The target was a DUF2750 domain-containing protein from Flavobacterium.

Target sequence: MQTFKVGDCWSVKNVSESYILVTRIDDVGNNRVVHVSYWDNQEREVLHLPISIEKFISSVKNKIGEKKVPKENLEAILVWQEDLGGVWDIEINEIIDITFSTINFEDMDLDSADLQS

Starting nanobody binder, numbered sequentially along the chain: QVQLVESGGGLVQAGDSLRLSCAASGRTSILNTMGWFRQAPGKERERVASILWGGSSTDYADSVKGRFTISRDNAKRTLYLQMNTLKPEDTAVYYCAALSYSLSDYWGQGTQVTVSS

This is the structural model for those sequences.
């Protein structure tokens, strides 16, 4: 079982030329969440992903460095906390696929949603 | 869970600029993508611009590229649309919209933009 800490940079299984930065670790009682930021070589960025510790461990590949956590990325965690945000319990590569699949709204039938608003 | 409220619409002349705002409230941490749609009388609602809520990726309809800019301020939970070089054909009700990670959609009530020649 690999150890990890805040400031670690890890490569991600099944996501080439990308890394995550561990920005915060919540490991108190039933609150076991690893908070990360994501970057890749396509200049894509996700400021905050709250991931269950089990899925973080299973999703990372190699430690590739360490980095100071930027202020904006810490602030994103606070917004998530104020909003009582949820936690991802799937692999990081799947989270990334979901996150970037909806940018143009083409994956969603917006016509059915219009009838409800 | 999430409510969206647009503001900033109005009557302007061709060539003018206008900035729309969308205030998001509630559990905004569930949102993946936000965007702007518009609907002119007698026409289908169309996507204008979209942005990854927790990142930097954007997408624009061809008819507004180079004139409109979408942006966000997550600390203020606000989405913006800067509309420059407005044309009469930009006249429409503009709607703020969001997709959650679970593909639930949320819509604002709309704000009227009228561009006179």
């Amino acid at each position: 079982m690999q150890t990890f800490k805040v400031g670690d940079c890890w490569s991600v299984k099944n996501v080439s030329e990308s890394y995550i930065l561990v920005t915060r670790i919540d490991d108190v009682g039933n609150n076991r969440v690893v908070h990360v930021s994501y970057w890749d070589n396509q200049e894509r960025e996700v400021l905050h992903l709250p991931i269950s510790i089990e899925k973080f461990i299973s999703s990372v590949k190699n430690k590739i460095g360490e980095k100071k956590v930027p202020k904006e990325n810490l602030e994103a965690i606070l917004v998530w906390q104020e909003d009582l945000g949820g936690v991802w319990d799937i692999e990081i590569n799947e989270i990334i696929d979901i996150t970037f699949s909806t940018i143009n709204f083409e994956d969603m039938d917006l016509d059915s949603a219009d009838l409800q608003s | 869970q999430v409510q969206l409220v647009e503001s900033g619409g109005g009557l302007v002349q061709a060539g003018d600029s206008l900035r729309l705002s969308c205030a998001a409230s509630g559990r905004t941490s569930i949102l993946n993508t936000m965007g702007w749609f518009r609907q002119a009388p007698g026409k289908e609602r169309e996507r204008v611009a979209s942005i990854l809520w927790g990142g930097s990726s954007t997408d624009y309809a061809d008819s507004v590229k180079g004139r409109f800019t979408i942006s966000r301020d997550n600390a203020k939970r606000t989405l913006y649309l800067q509309m420059n070089t407005l044309k009469p054909e930009d006249t429409a009700v503009y709607y703020c919209a969001a997709l959650s990670y679970s593909l639930s959609d949320y819509w604002g009530q709309g704000t009227q933009v009228t561009v006179s020649s």

All structures and effects on binding described here were computed, not measured.

## Candidate 1

The pair p.Ser29Tyr + p.Thr33Ile was predicted to impair binding relative to the starting design. Binder Ser29 in CDR1 had rested against target Trp80 and hydrogen-bonded through its backbone to target Asp83. Binder Thr33 had hydrogen-bonded to target Thr102 while contacting target Ile103 and Phe105. Both new side chains were larger, and isoleucine lacks threonine's hydroxyl, but no reliable complex emerged to show which change mattered.

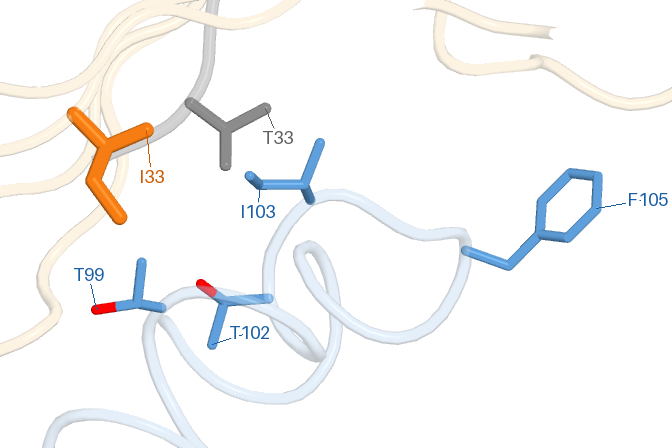
Position 33 in p.Thr33Ile, with the old side chain gray, the new one orange, and target Thr102, Ile103 and Phe105 blue. Dashes in these pictures mark polar contacts in a single prediction; the discussion ignores those that don't recur across predictions.

## Candidate 2

With p.Ser56Gly + p.Asp105Met, the binder was predicted to bind more tightly than the starting design, and it became the current lead. In CDR3, binder Asp105 had only grazed target Met108, whereas methionine packed against target Phe105 and Met108. Binder position 56 stayed at the margin, near target Glu45.

Exchanging a charge for a nonpolar chain beside hydrophobic residues plausibly helped, although neither replacement was tested alone. Elsewhere, binder Leu52 gained contact with target Val46 and Ile103, while hydrogen bonds from binder Ser29 and Asn32 to target Asp83 and Ile98, respectively, disappeared.

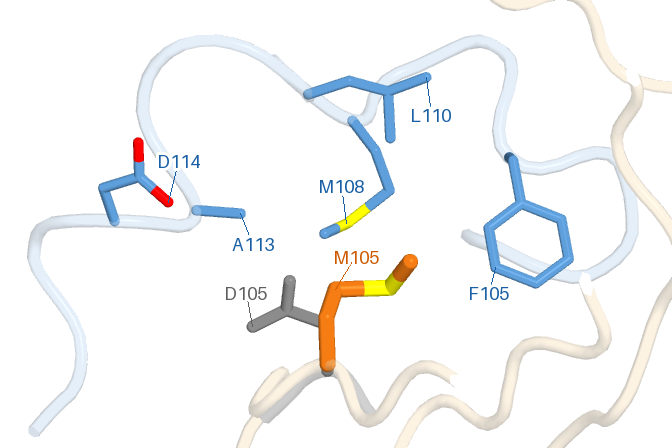
The replacement p.Asp105Met beside target Phe105, Met108, Leu110 and Ala113.

## Candidate 3

A large predicted loss followed p.Ser50Gln + p.Leu103Met. Binder Ser50 in CDR2 had hydrogen-bonded to the backbone of target Ile103 and lain against target Phe105, while binder Leu103 had hardly reached the target. The candidate could not be placed with confidence. Glutamine can also form hydrogen bonds, but it may have been too long for a gap that serine already bridged.

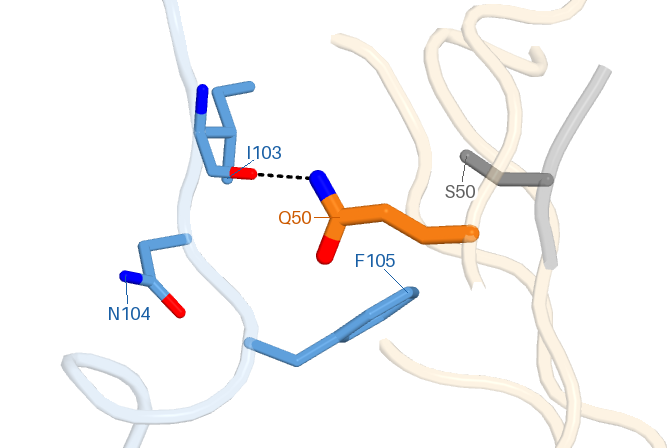
The replacement p.Ser50Gln beside target Ile103, Asn104 and Phe105.

## Candidate 4

The combination p.Thr28Arg + p.Thr33Val scored above the current lead, and both replacements were carried forward. Binder Thr28 had hydrogen-bonded to target Asp83; arginine lay against that residue and formed a salt bridge with it. Binder Val33, nearly identical to threonine in shape, kept the contacts with target Ile103 and Phe105 while offering them a methyl in place of a hydroxyl. Charge pairing, the better hydrophobic match, or both could have contributed.

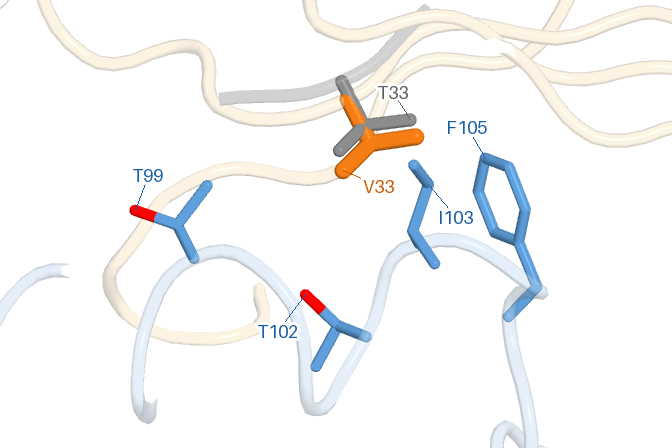
The replacement p.Thr33Val beside target Thr102, Ile103 and Phe105.

## Candidate 5

On its own, p.Asn32Phe produced a large predicted gain and joined the current lead. Binder Asn32 in CDR1 had hydrogen-bonded to target Thr102 and the backbone of target Thr99. Phenylalanine gave up those bonds and settled against target Trp88, Ile98, Thr99 and Thr102. Covering this largely nonpolar patch was probably worth more than hydrogen bonds that water could also supply. Binder Trp107 additionally reached target Ala113.

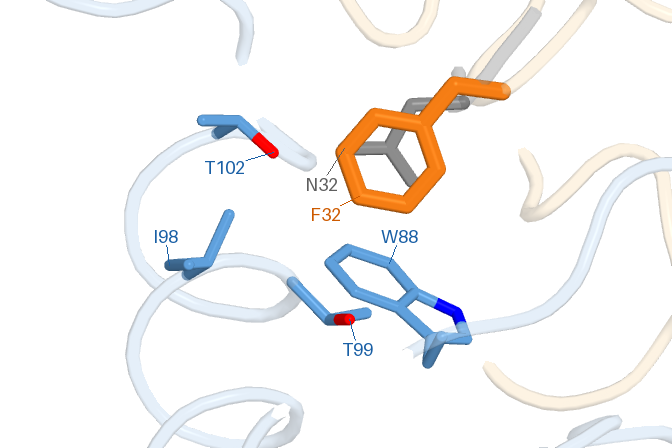
The replacement p.Asn32Phe among target Trp88, Ile98, Thr99 and Thr102.

## Candidate 6

The candidate carrying p.Val33Trp + p.Met105Arg was predicted to bind much more weakly than the current lead. Binder Trp33 kept contact with target Phe105 but lost target Ile103, and binder Arg105 lay against the nonpolar target residues Phe105 and Met108. The whole binder shifted, breaking its Arg28 salt bridge to target Asp83 and its Arg47 hydrogen bond to the backbone of target Asn104. The bulky indole or the poorly matched charge may have displaced it.

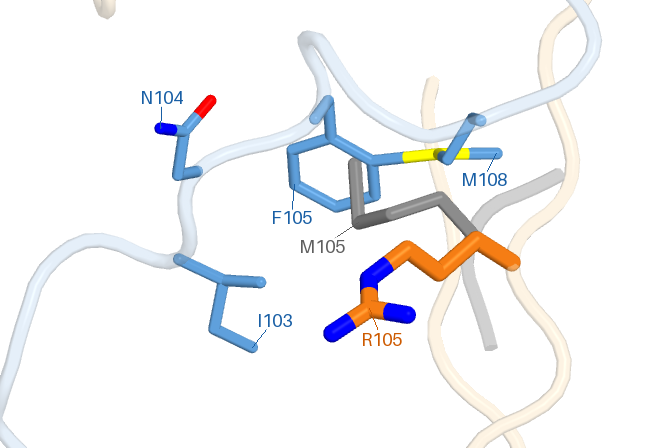
The replacement p.Met105Arg near target Phe105 and Met108, with the old binder superimposed on the new pose.

## Candidate 7

Together, p.Gly56Glu + p.Thr58Ser scored far below the current lead. Binder Gly56 had only brushed target Glu45 and Leu47, as binder Thr58 had target Ile103. Such light contacts did not explain the result, and the new complex was too uncertain to interpret. Repulsion from target Glu45 or loss of glycine's backbone freedom remained possibilities.

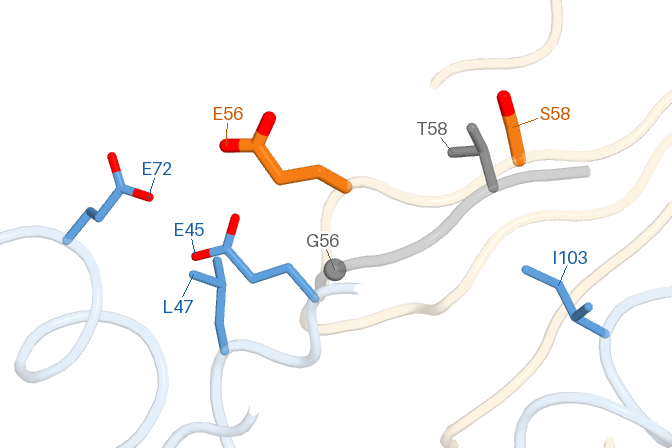
The replacements p.Gly56Glu + p.Thr58Ser near target Glu45, Leu47 and Ile103.

## Candidate 8

The replacements p.Val33Ala + p.Met105Glu were predicted to impair binding severely. In the current lead, both binder positions touched target Phe105, with Val33 also meeting target Ile103 and Met105 meeting target Ala113. No dependable arrangement was found for the candidate. Alanine might have left a cavity, and glutamate might have put an unpaired charge against a hydrophobic surface.

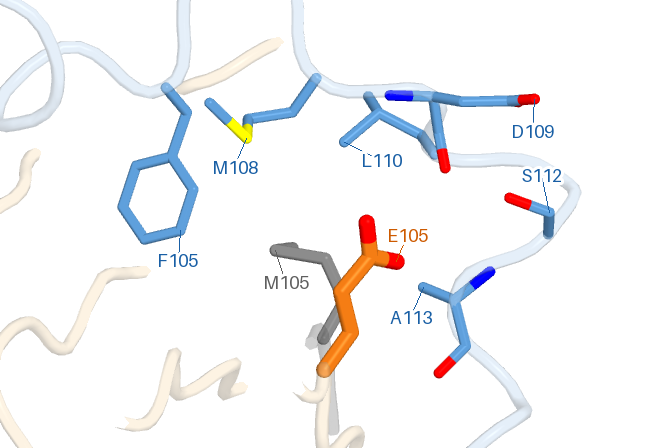
The replacement p.Met105Glu near target Phe105, Met108 and Ala113, with the variant superimposed on the earlier pose.

## Candidate 9

Introducing p.Leu52Trp alone caused a large predicted loss. Binder Leu52 in CDR2 had fitted among target Val46, Thr99 and Ile103, whereas the tryptophan variant had no convincing placement. Since both residues are hydrophobic, size and shape were the likely problem: a broad, rigid ring need not fit where a branched chain does.

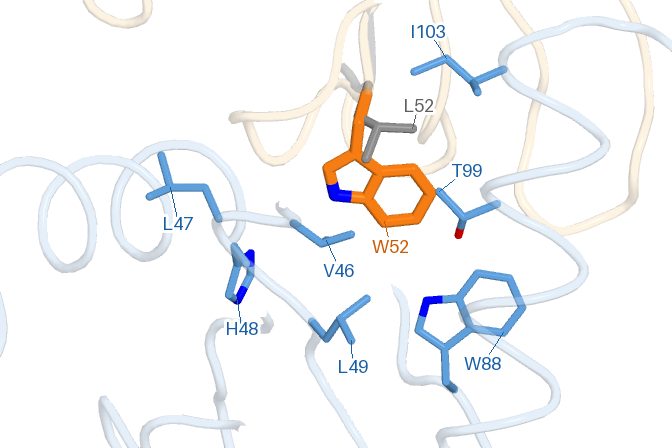
The replacement p.Leu52Trp near target Val46, Trp88, Thr99 and Ile103.

## Candidate 10

With p.Leu52Arg, the binder was predicted to bind far more weakly than the current lead. Its contacts could not be assigned reliably. Arginine is flexible, but it is longer than leucine and costly to strip of water, so it was probably ill suited to the space between target Val46 and Ile103.

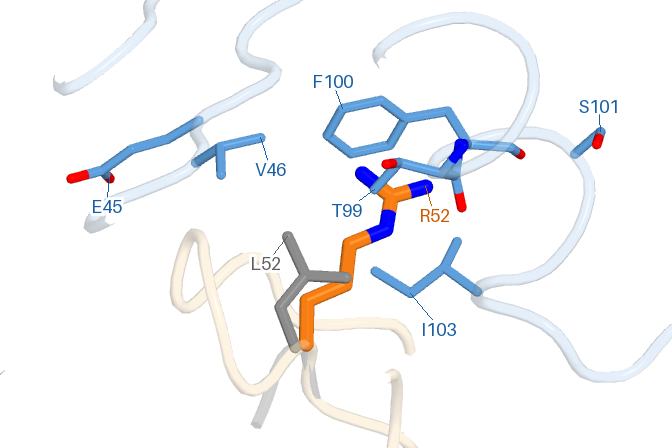
The replacement p.Leu52Arg near target Val46, Thr99 and Ile103, with the variant superimposed on the earlier pose.

## Candidate 11

For p.Ser50Lys + p.Tyr106Gln, the predicted loss was large. Binder Tyr106 had merely skimmed target Ala113, while binder Ser50 had hydrogen-bonded to the backbone of target Ile103. Without a trustworthy complex, the cause stayed open. The resemblance to candidate 3 suggested little room for a long side chain at binder position 50, though neither candidate isolated that change.

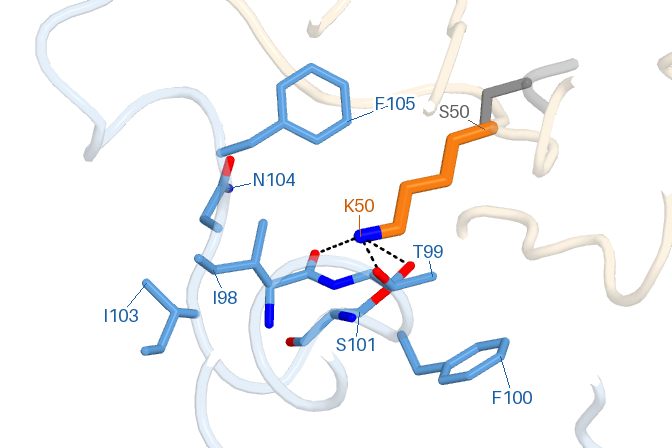
The replacement p.Ser50Lys near target Ile103, Asn104 and Phe105.

## Candidate 12

The pairing p.Leu52Trp + p.Tyr106Ser scored far below the current lead. No credible binding geometry was obtained. Tryptophan at binder position 52 had already been enough for a large predicted loss, and trimming binder Tyr106, at the fringe near target Ala113, did not rescue it.

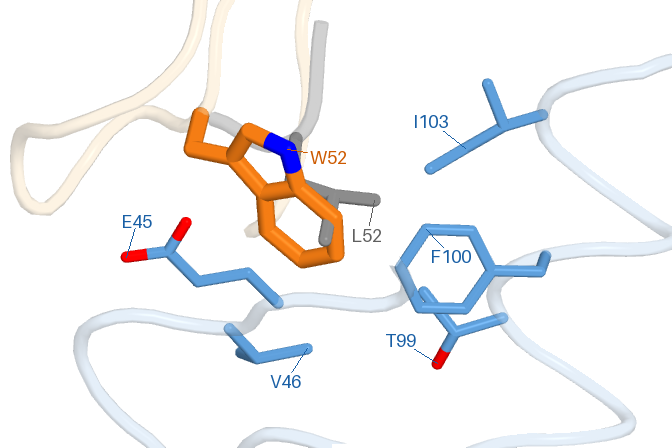
The replacement p.Leu52Trp beside target Val46, Thr99, Phe100 and Ile103.

## Candidate 13

Combining p.Ser29Thr + p.Gly55Asp was predicted to impair binding greatly. Binder Ser29 had made only glancing contact with target Asp83 through Gly86, but binder Gly55 had shared a backbone hydrogen bond with target Leu47. The new arrangement was unresolved. Aspartate may have hindered that close backbone approach or been repelled by target Glu45, although the threonine could also have contributed.

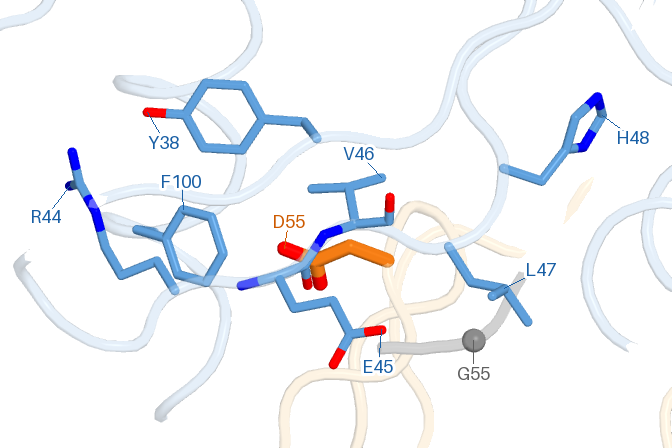
The replacement p.Gly55Asp near target Glu45, Val46 and Leu47, with the variant superimposed on the earlier pose.

## Candidate 14

A large predicted loss accompanied p.Leu52Tyr + p.Ser57Ala. Binder Tyr52 retained target Val46 and Thr99, reached target Leu49 and hydrogen-bonded to the backbone of target His48, but lost target Ile103, against which binder Ser50 now packed. Binder Ala57 kept its backbone pairing with target Glu45 and its contact with target Phe100, yet lacked serine's side-chain hydrogen bond to that glutamate's backbone. The added contacts apparently did not compensate for the larger ring, the missing hydroxyl, or both.

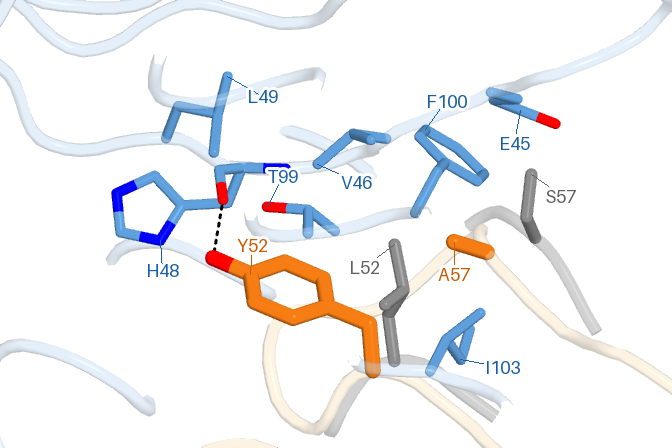
The replacements p.Leu52Tyr + p.Ser57Ala near target Glu45, Val46, His48, Leu49 and Phe100.

## Candidate 15

Predicted binding was essentially unchanged by p.Leu103Ser + p.Tyr106Val, so the current lead was retained. Binder Leu103 and Tyr106 had only grazed target Thr102 and Ala113, respectively, and their smaller successors made no persistent contact. Binder Arg77 also lost its contact with target Val79. These CDR3 side chains appeared to contribute little to the interface.

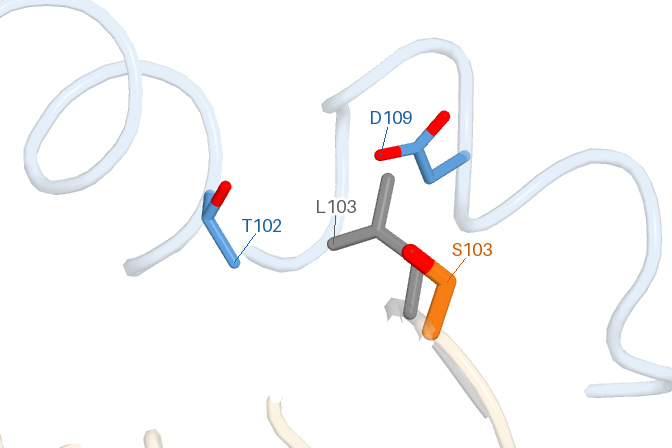
The replacement p.Leu103Ser near target Thr102 and Asp109.

## Candidate 16

The binder bearing p.Val33Leu + p.Gly54Leu was predicted to bind much more weakly than the current lead. Binder Leu54 packed against target His48, Val79 and Trp80, where glycine had scarcely touched the surface, while binder Leu33 lost target Ile103. The binder moved: its Phe32 exchanged target Ile98 and Thr99 for target Leu49, and its Arg47 lost the hydrogen bond to target Asn104. Extra bulk at either position may have forced this rearrangement.

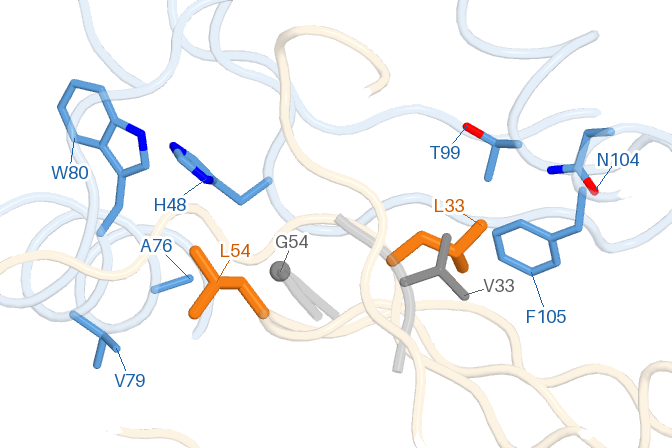
The replacements p.Val33Leu + p.Gly54Leu near target His48, Val79, Trp80 and Phe105.

## Candidate 17

The pair p.Met105Ile + p.Tyr106Asn scored about level with the current lead and was not carried forward. Binder Ile105 kept contact with target Phe105 and met target Met108 instead of Ala113. Binder Asn106 made no lasting contact, and binder Arg77 again parted from target Val79. Another nonpolar side chain thus seemed able to stand in for methionine.

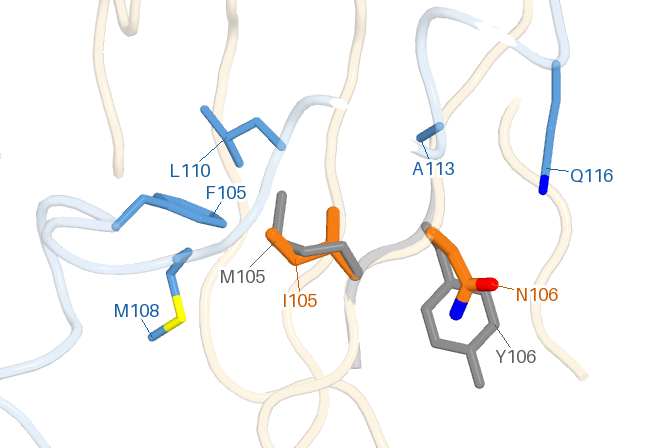
The replacements p.Met105Ile + p.Tyr106Asn near target Phe105, Met108 and Ala113.

## The resulting design

Candidate 5 was the best overall. It carried p.Thr28Arg + p.Asn32Phe + p.Thr33Val + p.Ser56Gly + p.Asp105Met, had a confidently modelled interface, and was predicted to bind far more tightly than the starting nanobody.

Final sequence: QVQLVESGGGLVQAGDSLRLSCAASGRRSILFVMGWFRQAPGKERERVASILWGGGSTDYADSVKGRFTISRDNAKRTLYLQMNTLKPEDTAVYYCAALSYSLSMYWGQGTQVTVSS

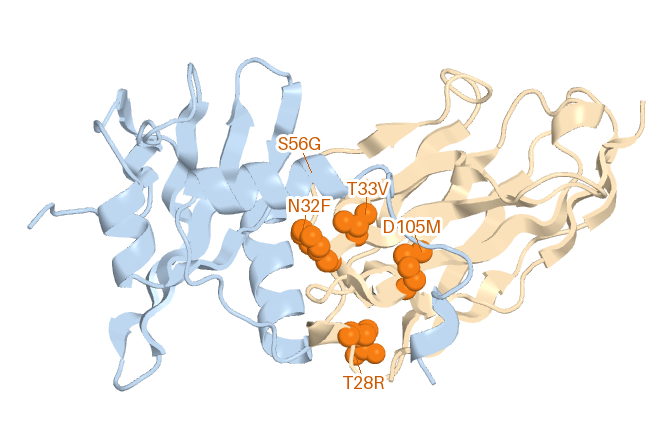
The final complex, with the target pale blue, the binder pale orange and side chains differing from the start as orange spheres.

The predictions favored closely fitted nonpolar side chains. The clearest case was binder Phe32, whose ring covered the patch around target Trp88 and Ile98. Target Phe105 was surrounded by binder Val33, Phe37, Arg47, Ser50, Leu99 and Met105, while binder Leu52 spanned target Val46 and Ile103. Polar contacts completed the interface: binder Arg28 and Arg77 paired with target Asp83, and binder Arg47, Ser50, Gly55 and Ser57 hydrogen-bonded to the target backbone.

Within the binder, the predictions argued most directly against tryptophan or arginine in place of Leu52. Less certainly, because the replacements came in pairs, they favored a valine-sized residue at 33, serine at 50, glycines at 54 to 56, and methionine or isoleucine over a charged residue at 105. Positions 103 and 106 tolerated smaller residues, whereas added bulk was disfavored when it came with a shift away from established contacts.